The binder, a nanobody, covers a patch of loop and helix on the Rho-GAP domain of chimpanzee Oligophrenin-1, where an aspartate lies beside several hydrophobic side chains.

Target sequence: MELNEVGFKFVRKCINIIETKGIKTEGLYRTVGSNIQVQKLLNAFFDPKCPGDVDFHNSDWDIKTITSSLKFYLRNLSEPVMTYRLHKELVSAAKSDNLDYRLGAIHSLVYKLPEKNREMLELLIRHLVNVCEHSKENLMTPSNMGVIFGPTLMRAQEDTVAAMMNIKFQNIVVEILIEHFGKIY

Starting nanobody: EVQLVESGGRLVRTGGSLRLSCAASGRTSGVKAMGWFRQAPGKEREVVAAIKLKSGTTWHADFVKGRFTISRDNAKNTVYLQMNSLKPEDTAVYYCAAGPSYTALLQGAYWGQGTQVTVSS

Numbering is sequential along each chain, with no antibody scheme, so residues above 121 always belong to the target. All structures and binding effects here are computed, not measured.

At the start, target D159 forms a salt bridge with binder K52 (CDR2) and hydrogen bonds with Y102 and T103 (CDR3). Framework F37 and V47, CDR2 W59 and CDR3 L106 together cover target V161, M164 and M165. Each candidate is built on and compared with the current lead, initially this design.

## Candidate 1: L106W

Under L106W, predicted binding is worse. The CDR3 leucine rests against target M164, whereas the tryptophan variant cannot be placed reliably, perhaps because the rigid ring is too bulky.

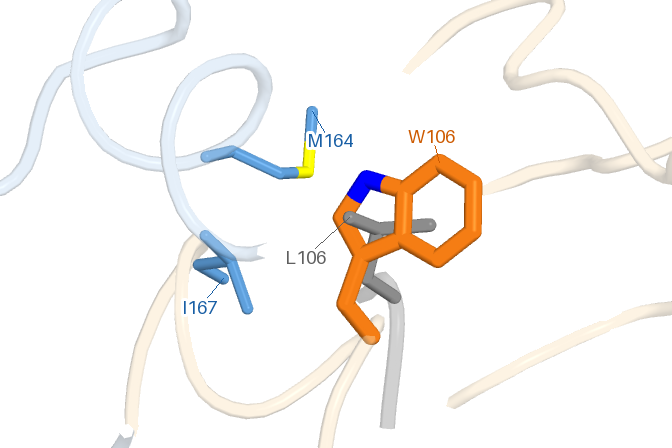
L106W near target M164 and I167, with the old side chain gray, the new one orange and target residues blue. Only one of the repeated predictions is pictured each time, with dashes for its possible hydrogen bonds; the text counts only contacts that most of the models share.

## Candidate 2: K52R+Y102F+T103R

K52R+Y102F+T103R appears detrimental to modelled binding. All three original residues bond with target D159. The variant has no dependable pose, and no single replacement can be blamed.

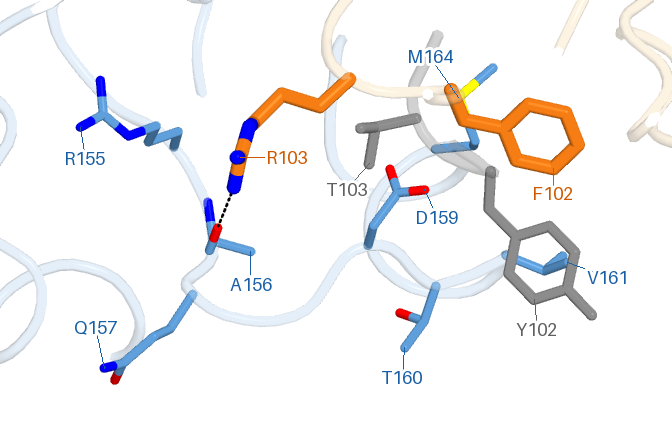
T103R and Y102F near target R155, D159, T160 and V161.

## Candidate 3: S101G+Y102F+T103R+L106K

For the S101G+Y102F+T103R+L106K variant, predicted affinity rises, making it the current lead. R103 adds a salt bridge to target D159 and a hydrogen bond to the A156 backbone, despite approaching positively charged R155. F102 keeps the tyrosine's contacts, K106 still lies against M164, and G101, like the serine, only grazes D159. Y102F and T103R also occur in candidate 2, so the accompanying replacements evidently matter.

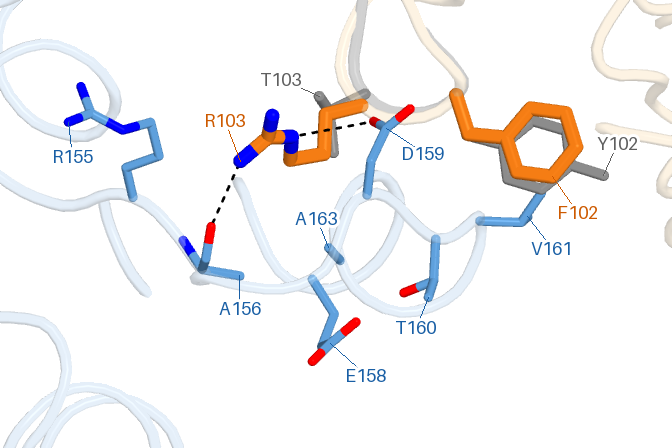
T103R and Y102F with target R155, A156, D159 and V161.

## Candidate 4: R103D

Basically, R103D pushes predicted binding sharply downward. The arginine pairs with target D159, and an aspartate would probably repel that residue instead. No convincing complex emerges.

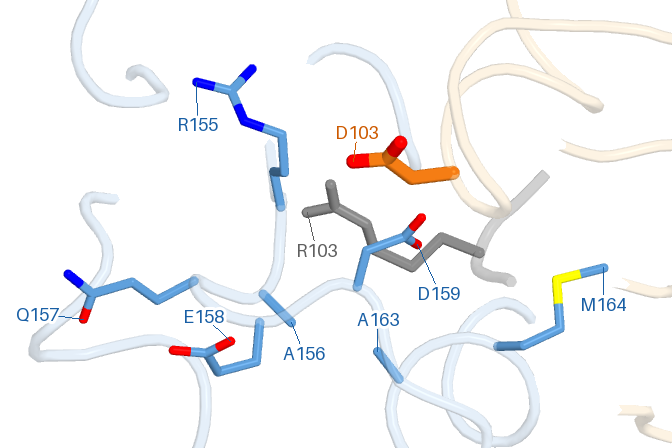
R103D near target R155, A156, E158 and D159.

## Candidate 5: K52R+R103K+L105I

Under K52R+R103K+L105I, computed binding is far worse. K52 and R103 both pair with target D159, while L105 in CDR3 brushes M164. Charges are conserved, yet the pose becomes uncertain, suggesting that side-chain shape matters somewhere among the three.

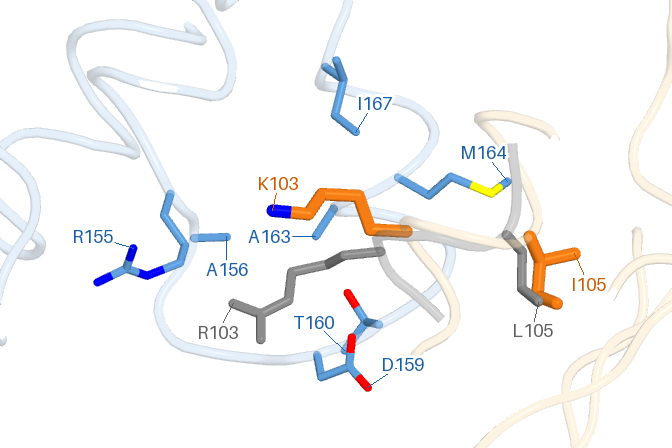
R103K and L105I, overlaid on the earlier design's pose, near target R155, D159 and M164.

## Candidate 6: Q107L

Q107L appears beneficial to predicted binding and is carried forward. The CDR3 glutamine only skims target V147, P151 and I167. Leucine settles against P151 and I167, plausibly a better match for their nonpolar surfaces, and binder K106 also reaches I167. Meanwhile R103 loses its D159 salt bridge and moves its hydrogen bond from the A156 backbone to that of P151, so this salt bridge seems dispensable.

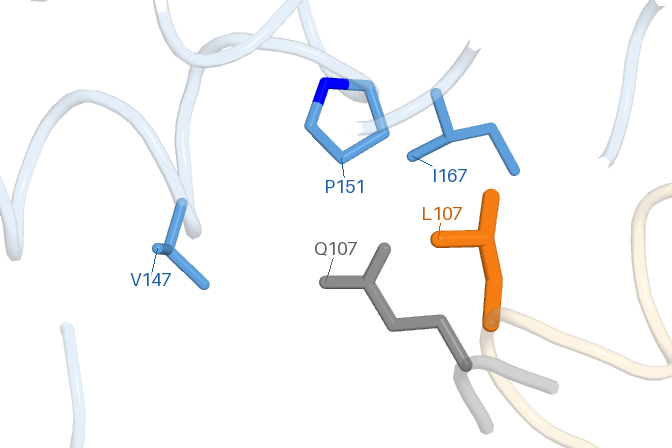
Q107L with target V147, P151 and I167.

## Candidate 7: F102L

For the F102L variant, predicted affinity falls steeply relative to the current lead. Leucine still touches target D159, T160 and V161, but the D159 salt bridge passes from binder K52 to R103, which releases the P151 backbone. K106 also leaves I167. The flat aromatic ring may hold CDR3 in a position that suits these neighbours.

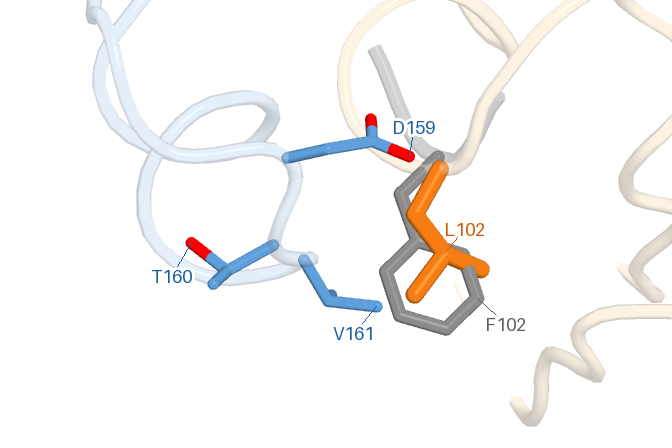
F102L with target D159, T160 and V161.

## Candidate 8: R103N

R103N pushes computed binding far downward. Arginine lies along target R155 and hydrogen-bonds to the backbone of P151 and M154. Asparagine is probably too short to do this, and the variant has no reliable placement.

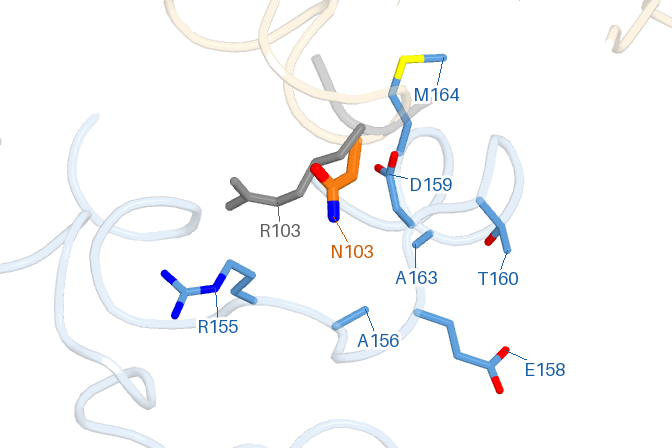
R103N near target R155, A156 and D159.

## Candidate 9: K52R+R103T+K106L

Under K52R+R103T+K106L, binding is expected to be much worse. The set restores two starting residues and alters the lysine paired with target D159. Threonine presumably lacks arginine's reach toward P151, but with three changes and no trustworthy pose, the cause stays open.

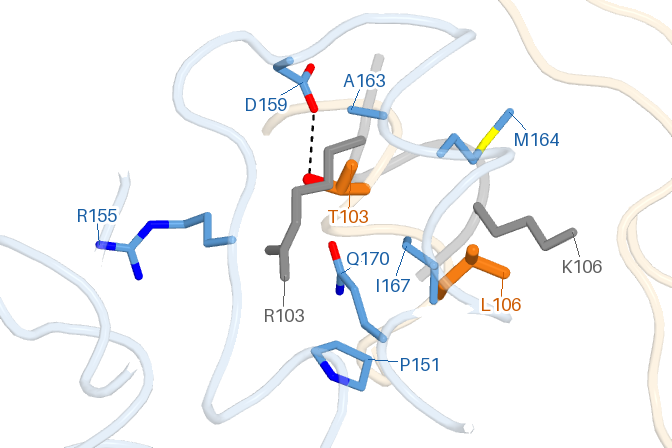
R103T and K106L near target P151, D159, M164 and I167.

## Candidate 10: P100S

P100S appears beneficial to modelled binding and joins the current lead. Neither residue at this CDR3 position touches the target consistently, so contacts do not explain the gain. Removing proline's backbone constraint may let the loop settle more easily.

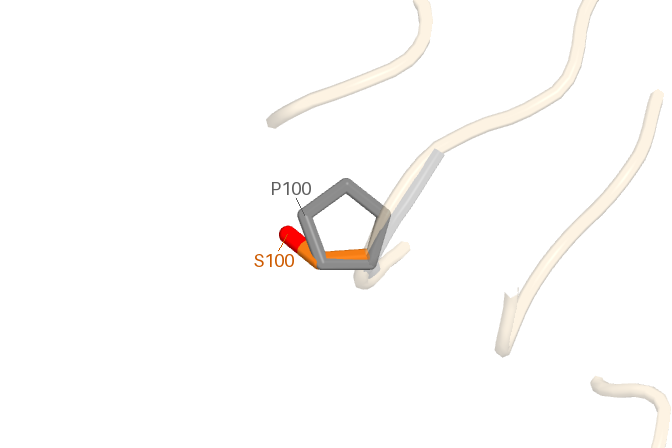
P100S, with no target residue close enough to draw.

## Candidate 11: K54I

For the K54I variant, predicted affinity stays about level, and the replacement is not kept. Neither lysine nor isoleucine makes lasting target contact from this CDR2 position.

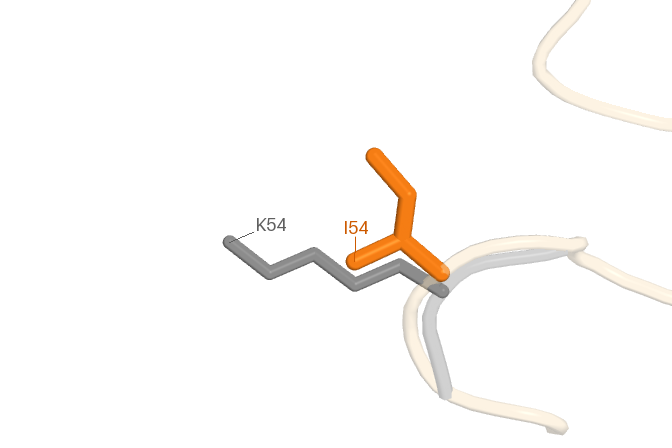
K54I, with no target residue within drawing range.

## Candidate 12: A50M

Basically, A50M pushes predicted binding strongly downward. The small CDR2 alanine just grazes target V161. With methionine the pose is unresolved, possibly because the longer side chain crowds the interface.

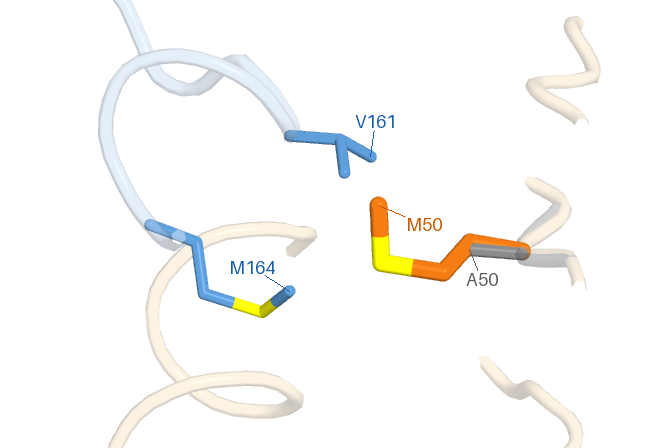
A50M, overlaid on the earlier design's pose, near target V161 and M164.

## Candidate 13: L105D+K106V+L107I

Under L105D+K106V+L107I, modelled binding is far worse. This CDR3 stretch faces target P151, M164 and I167, and the variant finds no clear pose. A carboxylate beside nonpolar surface could be costly, as could two β-branched residues, but their effects cannot be separated.

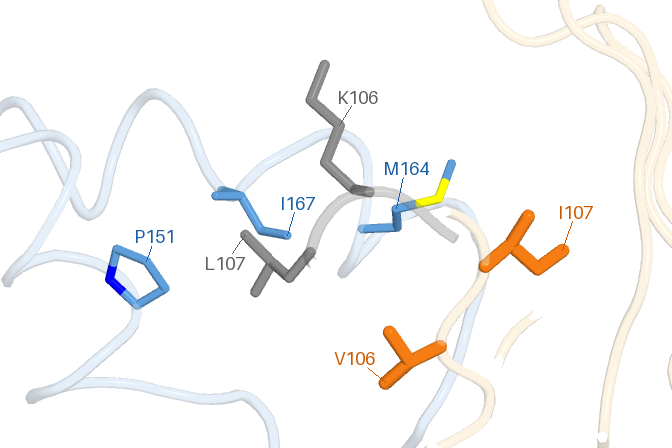
K106V and L107I, overlaid on the earlier design's pose, near target P151, M164 and I167.

## Candidate 14: M34S+K54I+A109G

M34S+K54I+A109G appears beneficial to computed binding, and all three are kept. These positions, in CDR1, CDR2 and CDR3 respectively, make no persistent target contact before or after. Binder K106 loses touch with target I167, which hardly explains a gain. Since K54I alone is neutral, an indirect effect involving M34S or A109G seems likely.

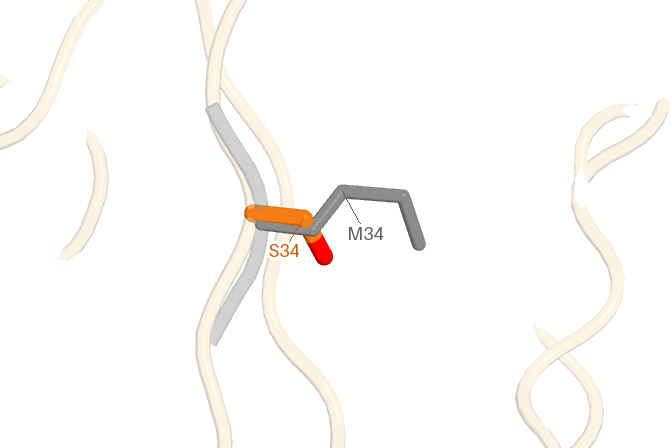
M34S, with no target residue near enough to show.

## Candidate 15: A50I

For the A50I variant, predicted affinity falls. Isoleucine reaches target M164 and binder K106 regains I167, but framework F37 loses M164 and V47 loses V161. As with methionine, extra bulk may keep the target from seating against the framework.

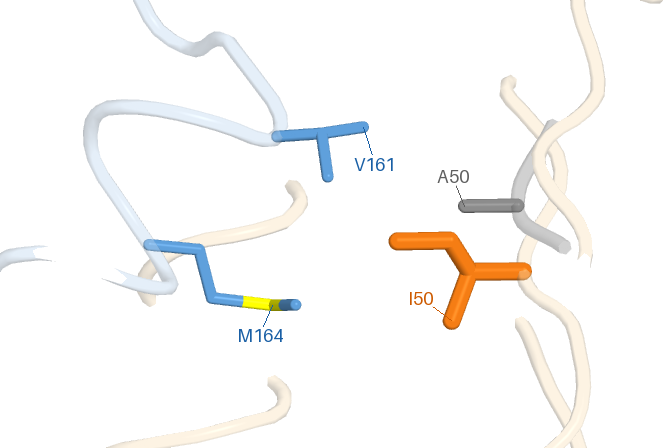
A50I with target V161 and M164.

## Candidate 16: K52Y

K52Y pushes expected binding downward. Tyrosine hydrogen-bonds to both the backbone and side chain of target D159, but cannot reproduce lysine's salt bridge. The charge pairing seems to be worth more than a neutral hydrogen bond.

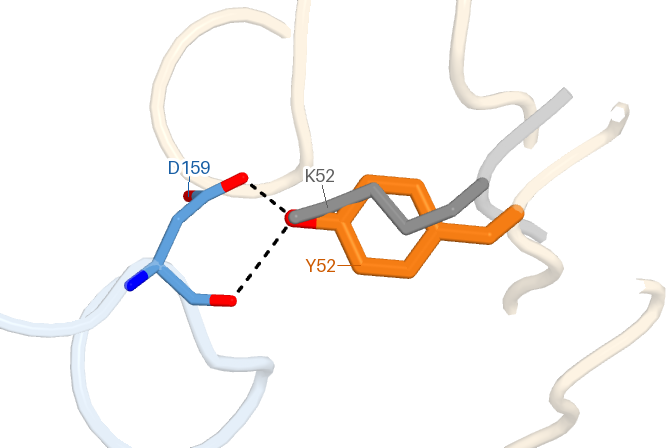
K52Y with target D159.

## Candidate 17: R103G

Under R103G, predicted binding is much worse. Glycine keeps the main-chain hydrogen bond to target D159 but loses the bond to the P151 backbone and the packing along R155. This points to a contribution from the arginine side chain itself.

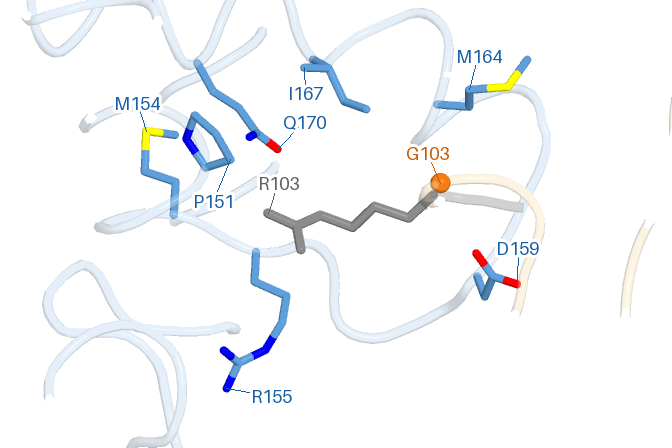
R103G with target P151, M154, R155 and D159.

## Candidate 18: F102V

F102V appears severely detrimental to modelled binding. Valine touches the same target residues as phenylalanine, yet binder K52 again cedes its D159 salt bridge to R103, which lets go of P151. The repeat of the leucine pattern supports a positioning role for the ring.

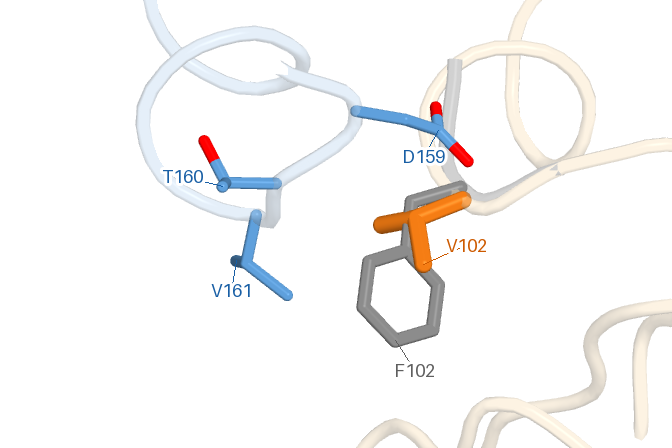
F102V with target D159, T160 and V161.

## The resulting design

Candidate 14 is the best overall and is predicted to bind far better than the start. It carries M34S+K54I+P100S+S101G+Y102F+T103R+L106K+Q107L+A109G.

Final nanobody: EVQLVESGGRLVRTGGSLRLSCAASGRTSGVKASGWFRQAPGKEREVVAAIKLISGTTWHADFVKGRFTISRDNAKNTVYLQMNSLKPEDTAVYYCAAGSGFRALKLGGYWGQGTQVTVSS

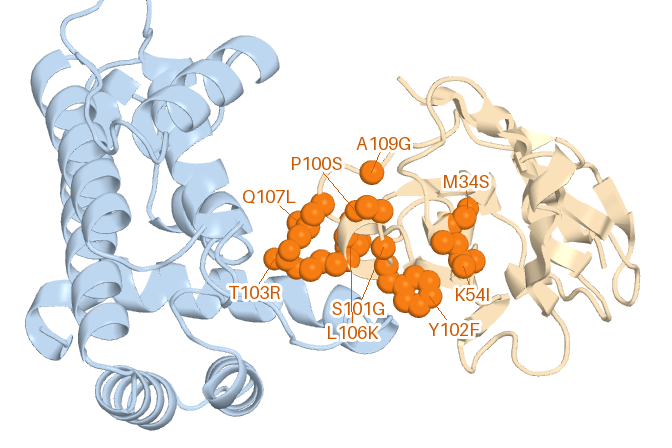
The whole final complex, with the target pale blue, the binder pale orange and side chains that differ from the start as orange spheres.

## What this target wants

Around target D159, the predictions favor a binder with lysine at 52 for the salt bridge, an aromatic phenylalanine at 102, and arginine at 103 to lie along target R155 and reach the P151 backbone.

Over target V161, M164 and M165, they favor nonpolar cover from binder F37, V47, W59 and L105, joined by the long side chain of K106. Leucine at 107 extends that cover to target P151 and I167. Away from direct contact, serine is preferred to proline at 100.

The predictions argue against enlarging A50, removing the charge at 52, putting an aliphatic residue at 102, using a short or acidic one at 103, and placing tryptophan at 106. Every set containing K52R also fares worse, although that replacement is never tested alone.